Substitutions in a minibinder against a HEPN domain-containing protein

The starting design was a 73-residue minibinder that laid its second and third helices across a helical surface of its target, a HEPN domain-containing protein. Every structure and outcome here was computed, and none rests on a binding measurement.

Target sequence: MPPHCDTIDGPVVKASKIALETGNVNLILPWLPEKGEDELKKAFERTLRVRKMGKEAKELADFWFFETAVRLHRAGEGESFAGLKPAGLDEGPVVPRAEKAIEQGDAGKVIEFLSHTVEEEVHKRFKHAISLKNYDENDVDAARDYVEAMLEFMLYSHKLYTYMTSAGGHSAEATGGHEH

Starting design: SKKRRRQGRKEFRKFKKKLRKRVKKAKKRPSGKETAAERRELFEAFLAILNKYYSGYDEQYELLLELIAILNQ

Co-folded model of the target and the binder:
Amino acid sequence: MPPHCDTIDGPVVKASKIALETGNVNLILPWLPEKGEDELKKAFERTLRVRKMGKEAKELADFWFFETAVRLHRAGEGESFAGLKPAGLDEGPVVPRAEKAIEQGDAGKVIEFLSHTVEEEVHKRFKHAISLKNYDENDVDAARDYVEAMLEFMLYSHKLYTYMTSAGGHSAEATGGHEH
Amino acid sequence: SKKRRRQGRKEFRKFKKKLRKRVKKAKKRPSGKETAAERRELFEAFLAILNKYYSGYDEQYELLLELIAILNQ
């Protein structure tokens, strides 16, 4: 999942803006691990004080706070932070569909999209392998091409199943603790 | 580390000197102010120094107050 949480238009910054406008830090806390809550709360209170000092102070303090919130969010995911990213980051086809599903309370369209994608990608690999199956048994190069395609089909299908049934965290690369 | 802290203090002093010059130059403009793009660039440069050299939010907060004082002069 490409995280747009690092962007100025991402969900962490959106929650932070509303929290600062309402004075309600609780709107941000679900985006952080518990260990980051005390640091976030201190930064929040300081930002509230500084943002009253003038327009430029507000702009700077708010920006500092957004980076603090995103940094703490990424630290909870075990990722480094290199600064806020610009708006409009390309998230691929799945994230926008998942966001709309949450907004509408209905996962049907995102499930349909994923189901179709799995069908297409597995079937494509199957058709490729089958197209190579009828090689001359003494043509070792052709036999290797078939074996590689057949193994790709089987291993891809296995990896999909393993990922889909894992009890992983937010990162696909962290499923089951270590790599397989 | 002590070496990283010394380097951070040096970089922040250089940044403050540059900022004071930019603020004085901007006051000579008809608007008397920097553009929004120039201000964003300054904020990003400041936050890069914080992210690289200052891990503690108490230290970052003190530097934030210093920057605001320069901007408001």

From helix 2, binder Phe43, Phe46 and Leu47 covered a patch formed by target Leu60, Phe63 and Trp64. From helix 3, binder Tyr61, Leu64, Leu67 and Ile68 extended that cover over target Val50, Ala57 and Ala61. Salt bridges joined binder Arg39 to target Glu59 and binder Asp58 to target Arg46. Each mutant was compared with the template, meaning the best design up to that point.

Y61V, in helix 3, scored below the template. The tyrosine had rested against target Arg46 and Val50, and with valine the binder could not be placed reliably. A short, branched side chain probably could not span the same surface.

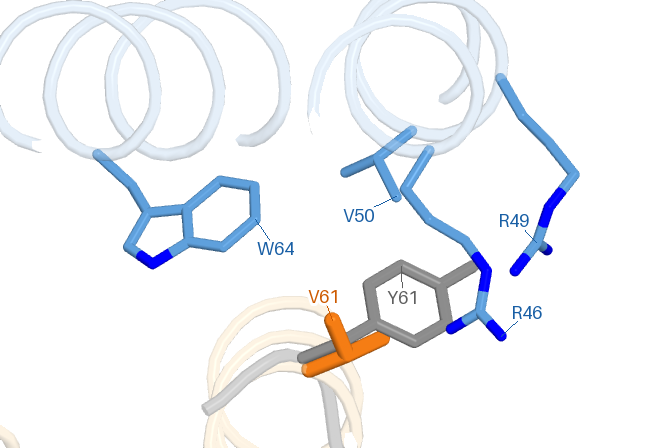
Y61V beside target Arg46, Arg49, Val50 and Trp64, with the old side chain gray, the new one orange and the target residues blue. The close-ups each come from a single predicted structure, whose polar contacts are dashed; a bond that most other predictions lack is treated as absent in the text.

L71D, near the end of helix 3, was a predicted loss. The leucine had only grazed target Glu56. The mutant's binding mode was uncertain, but repulsion between aspartate and that glutamate is a reasonable guess.

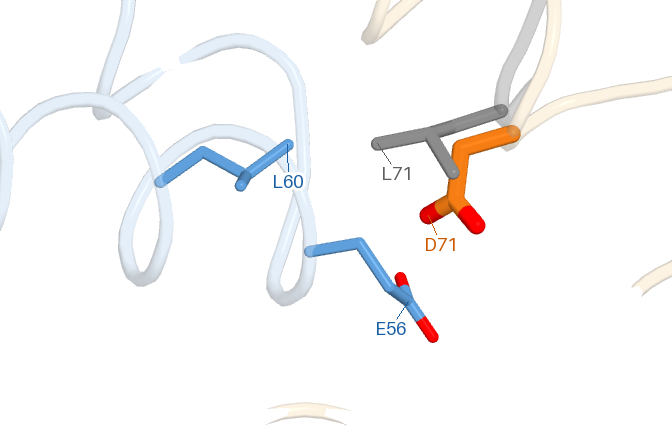
L71D with target Glu56 and Leu60.

Y61W was predicted to bind worse than the template. Tyrosine's contacts with target Arg46 and Val50 gave way to a poorly defined complex. Aromatic character alone was apparently insufficient, perhaps because the indole was too broad or lacked the hydroxyl.

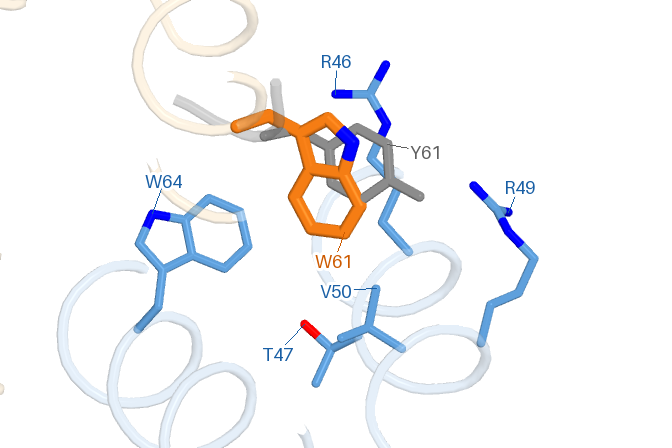
Y61W among target Arg46, Arg49, Val50 and Trp64.

L64F, in the middle of helix 3, brought a predicted loss. The leucine had nestled among target Val50, Leu60, Ala61 and Trp64, whereas phenylalanine yielded no dependable arrangement. That hollow may have been too tight for a rigid ring.

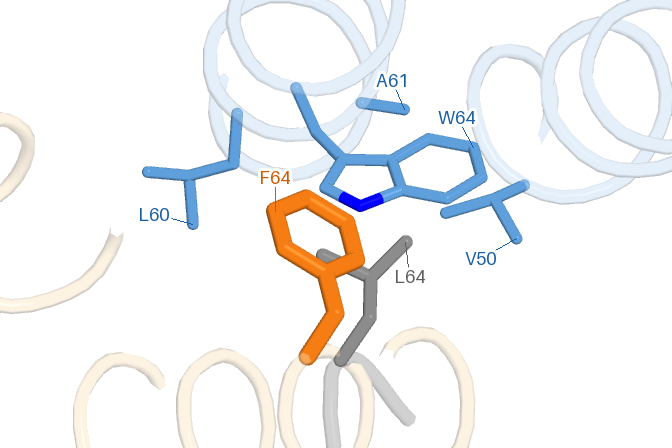
L64F surrounded by target Val50, Leu60, Ala61 and Trp64.

L71K scored about level with the template and was not kept. Lysine turned a glancing contact with target Glu56 into a salt bridge. Positive charge was thus tolerated better than aspartate had been, though an exposed ion pair often adds little because water competes for both partners.

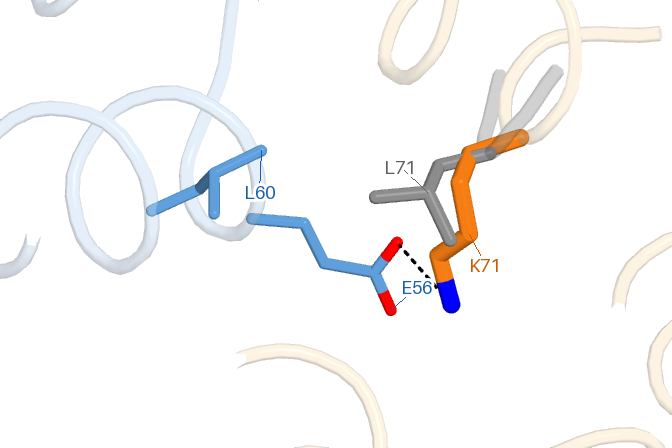
L71K next to target Glu56 and Leu60.

N72K, at the tip of helix 3, made no appreciable predicted difference and was set aside. The asparagine had merely brushed target Met53, so there was presumably little to lose. The mutant's placement was too uncertain to assign contacts to the lysine.

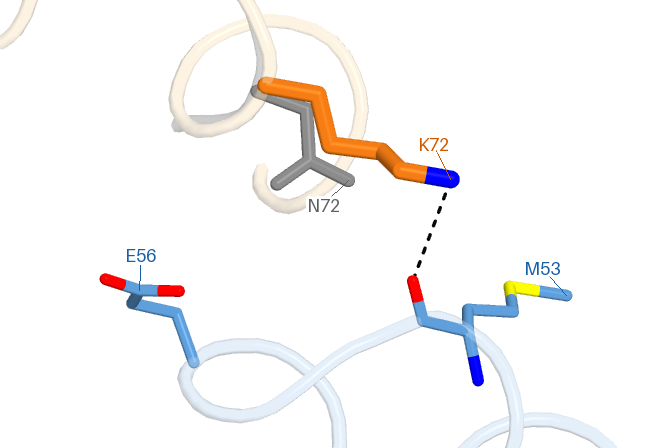
N72K near target Met53 and Glu56.

E34L, in the loop before helix 2, gave a predicted gain and became the template. Neither glutamate nor leucine made lasting contact with the target, so the interface did not explain the result.

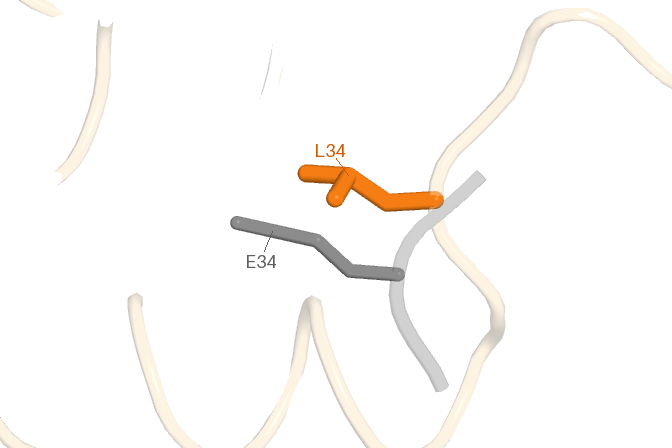
E34L, with no target residue near enough to be drawn.

L67R, in helix 3, scored far below the template. The leucine had leaned on target Leu60, and the arginine mutant found no convincing way to sit. A long, charged side chain was probably costly against this nonpolar patch.

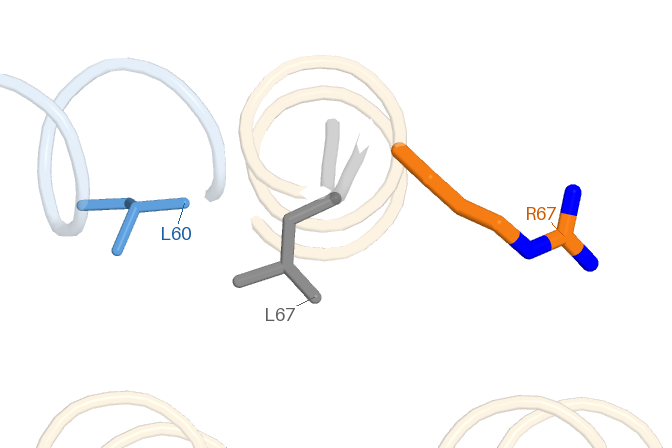
L67R laid onto the earlier design's pose, beside target Leu60.

N51R, in helix 2, was predicted to bind better and was carried forward. Asparagine had made a hydrogen bond to target Glu67. Arginine lay along that glutamate, formed a salt bridge with it and reached the target loop at Phe81, Ala82 and Gly83. Both its charge and its length likely helped.

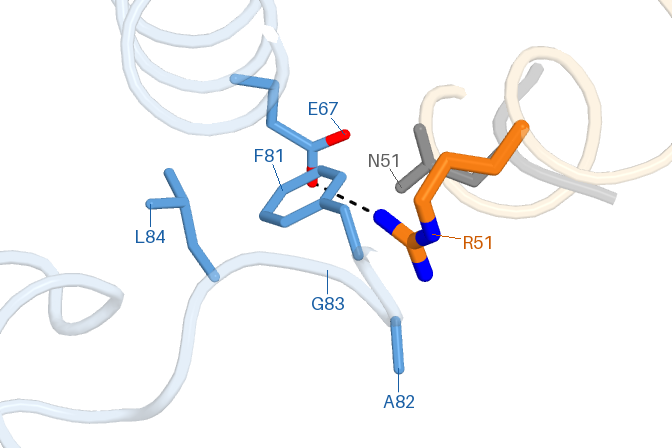
N51R with target Glu67, Phe81, Ala82 and Gly83.

Y61N produced a large predicted loss. In this template the tyrosine contacted target Arg46 and Val50 and also hydrogen-bonded to Arg49, while asparagine left the docking unresolved. Taken with valine and tryptophan, this suggested that the site preferred tyrosine's particular combination of reach, flat surface and polar tip.

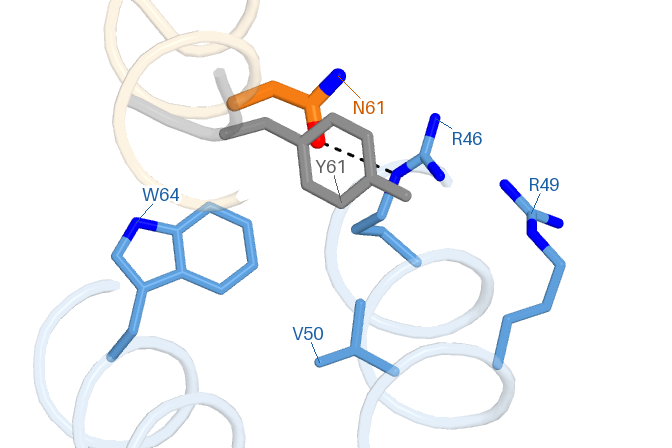
Y61N facing target Arg46, Arg49, Val50 and Trp64.

Y57I, at the start of helix 3, scored far above the template and replaced it. Tyrosine had lain against target Glu39, Lys42 and Arg46. Isoleucine kept the first two, added target Ala43 and Trp64, and made a backbone hydrogen bond to Arg46. Next door, binder Asp58 gained a salt bridge to target Lys42. The more compact side chain may have let this end of the helix settle more snugly.

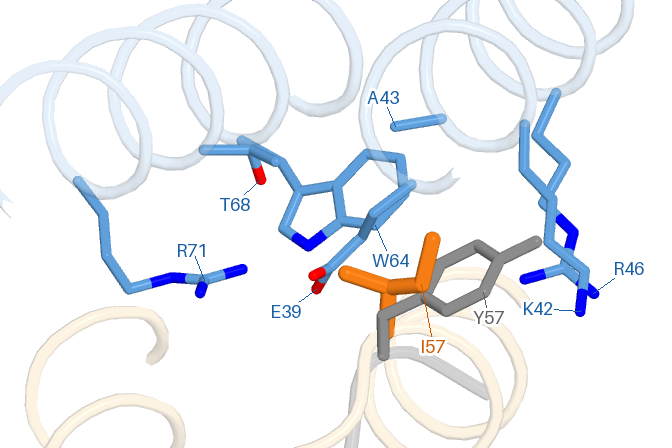
Y57I among target Glu39, Lys42, Ala43, Arg46 and Trp64.

L50A, in helix 2, left the prediction essentially unchanged and was not retained. Leucine had only skimmed target Trp64, and alanine had no persistent partner, consistent with a position that contributed little to the interface.

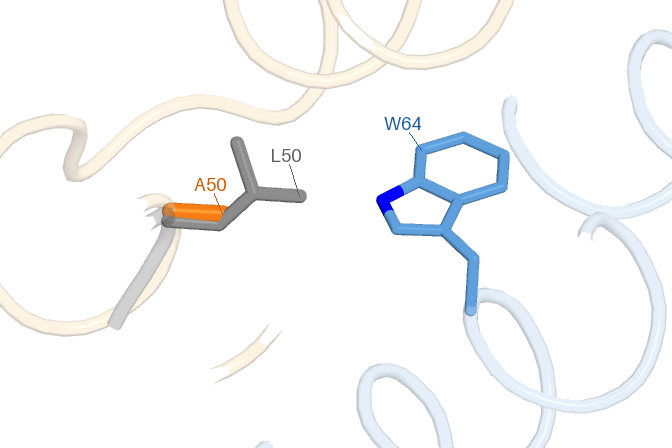
L50A near target Trp64.

L67T was a predicted gain and joined the template. Threonine touched target Leu60 as leucine had, and the differences appeared elsewhere. Binder Ile68 picked up target Met53, binder Arg51 regained close contact with target Glu67, and binder Arg39 no longer sat near the similarly charged target Lys55. Against that, binder Phe43 and Glu44 lost target Phe63, and Glu44 approached the negative target Glu67. A smaller residue may have allowed a useful shift that arginine could not, but these mixed changes left the cause open.

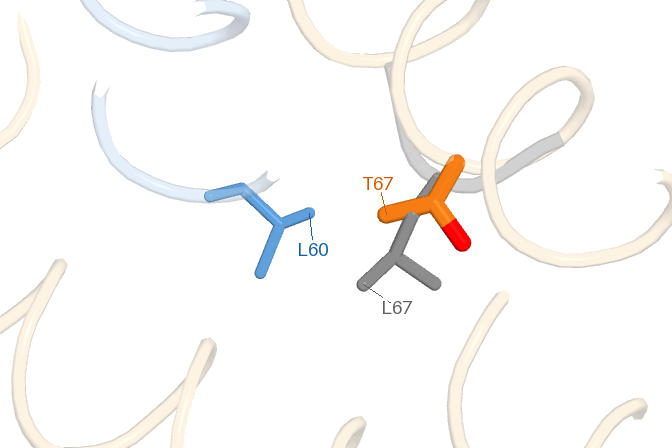
L67T against target Leu60.

L64Y was predicted to bind far worse. Tyrosine kept leucine's contacts with target Leu60, Ala61 and Trp64 and added Val50. Other contacts appeared too, including binder Leu47 with target Phe63, but binder Tyr61 lost target Val50 and Trp64, and binder Ile68 lost target Met53. As with phenylalanine, the ring was probably too bulky, here making its contacts at its neighbours' expense.

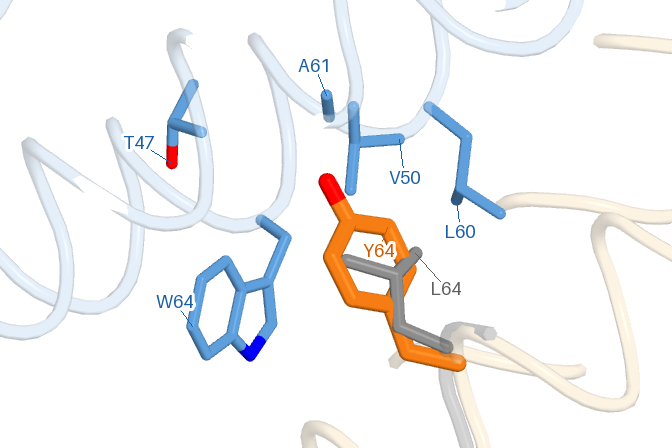
L64Y amid target Val50, Leu60, Ala61 and Trp64.

D58A, early in helix 3, scored below the template. It removed the salt bridge to target Arg46, and alanine found no stable contact in its place. Binder Leu64 gained contact with target Val50, which apparently did not make up for the lost ion pair.

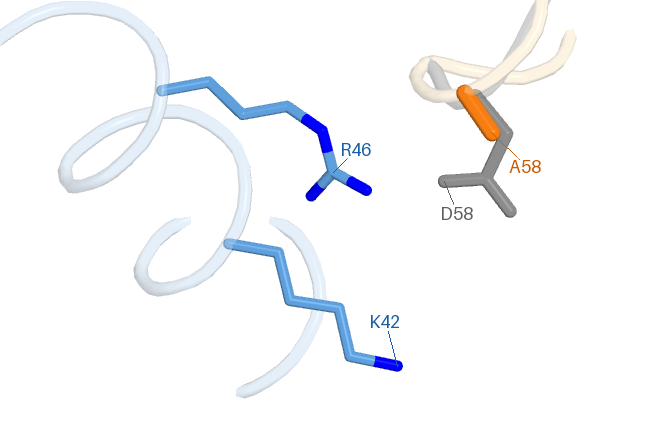
D58A with target Lys42 and Arg46.

The best design of the series carried E34L, N51R, Y57I and L67T, and was predicted to bind far better than the start, with a confidently modelled interface.

Final design: SKKRRRQGRKEFRKFKKKLRKRVKKAKKRPSGKLTAAERRELFEAFLAILRKYYSGIDEQYELLLETIAILNQ

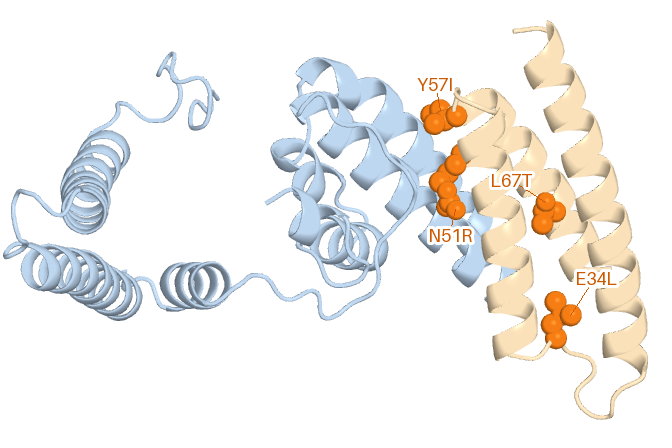
The whole final complex, with the target pale blue, the binder pale orange and the side chains that differ from the start as orange spheres.

For this target, the predictions favored a closely fitted nonpolar centre over its Val50, Leu60, Ala61 and Trp64, supplied by binder Phe43, Phe46, Leu47, Tyr61, Leu64 and Ile68. Of these, only positions 61 and 64 were varied, and tyrosine and leucine outscored every replacement tried. Compact, branched side chains were preferred at two other binder positions, isoleucine at 57 and threonine at 67. Around that centre the predictions favored complementary charge, with binder Arg51 reaching target Glu67 and the nearby loop, and binder Asp58 pairing with target Arg46. On the binder, they disfavored aromatic bulk at 64, arginine at 67, aspartate at 71, and giving up either the tyrosine at 61 or the carboxylate at 58.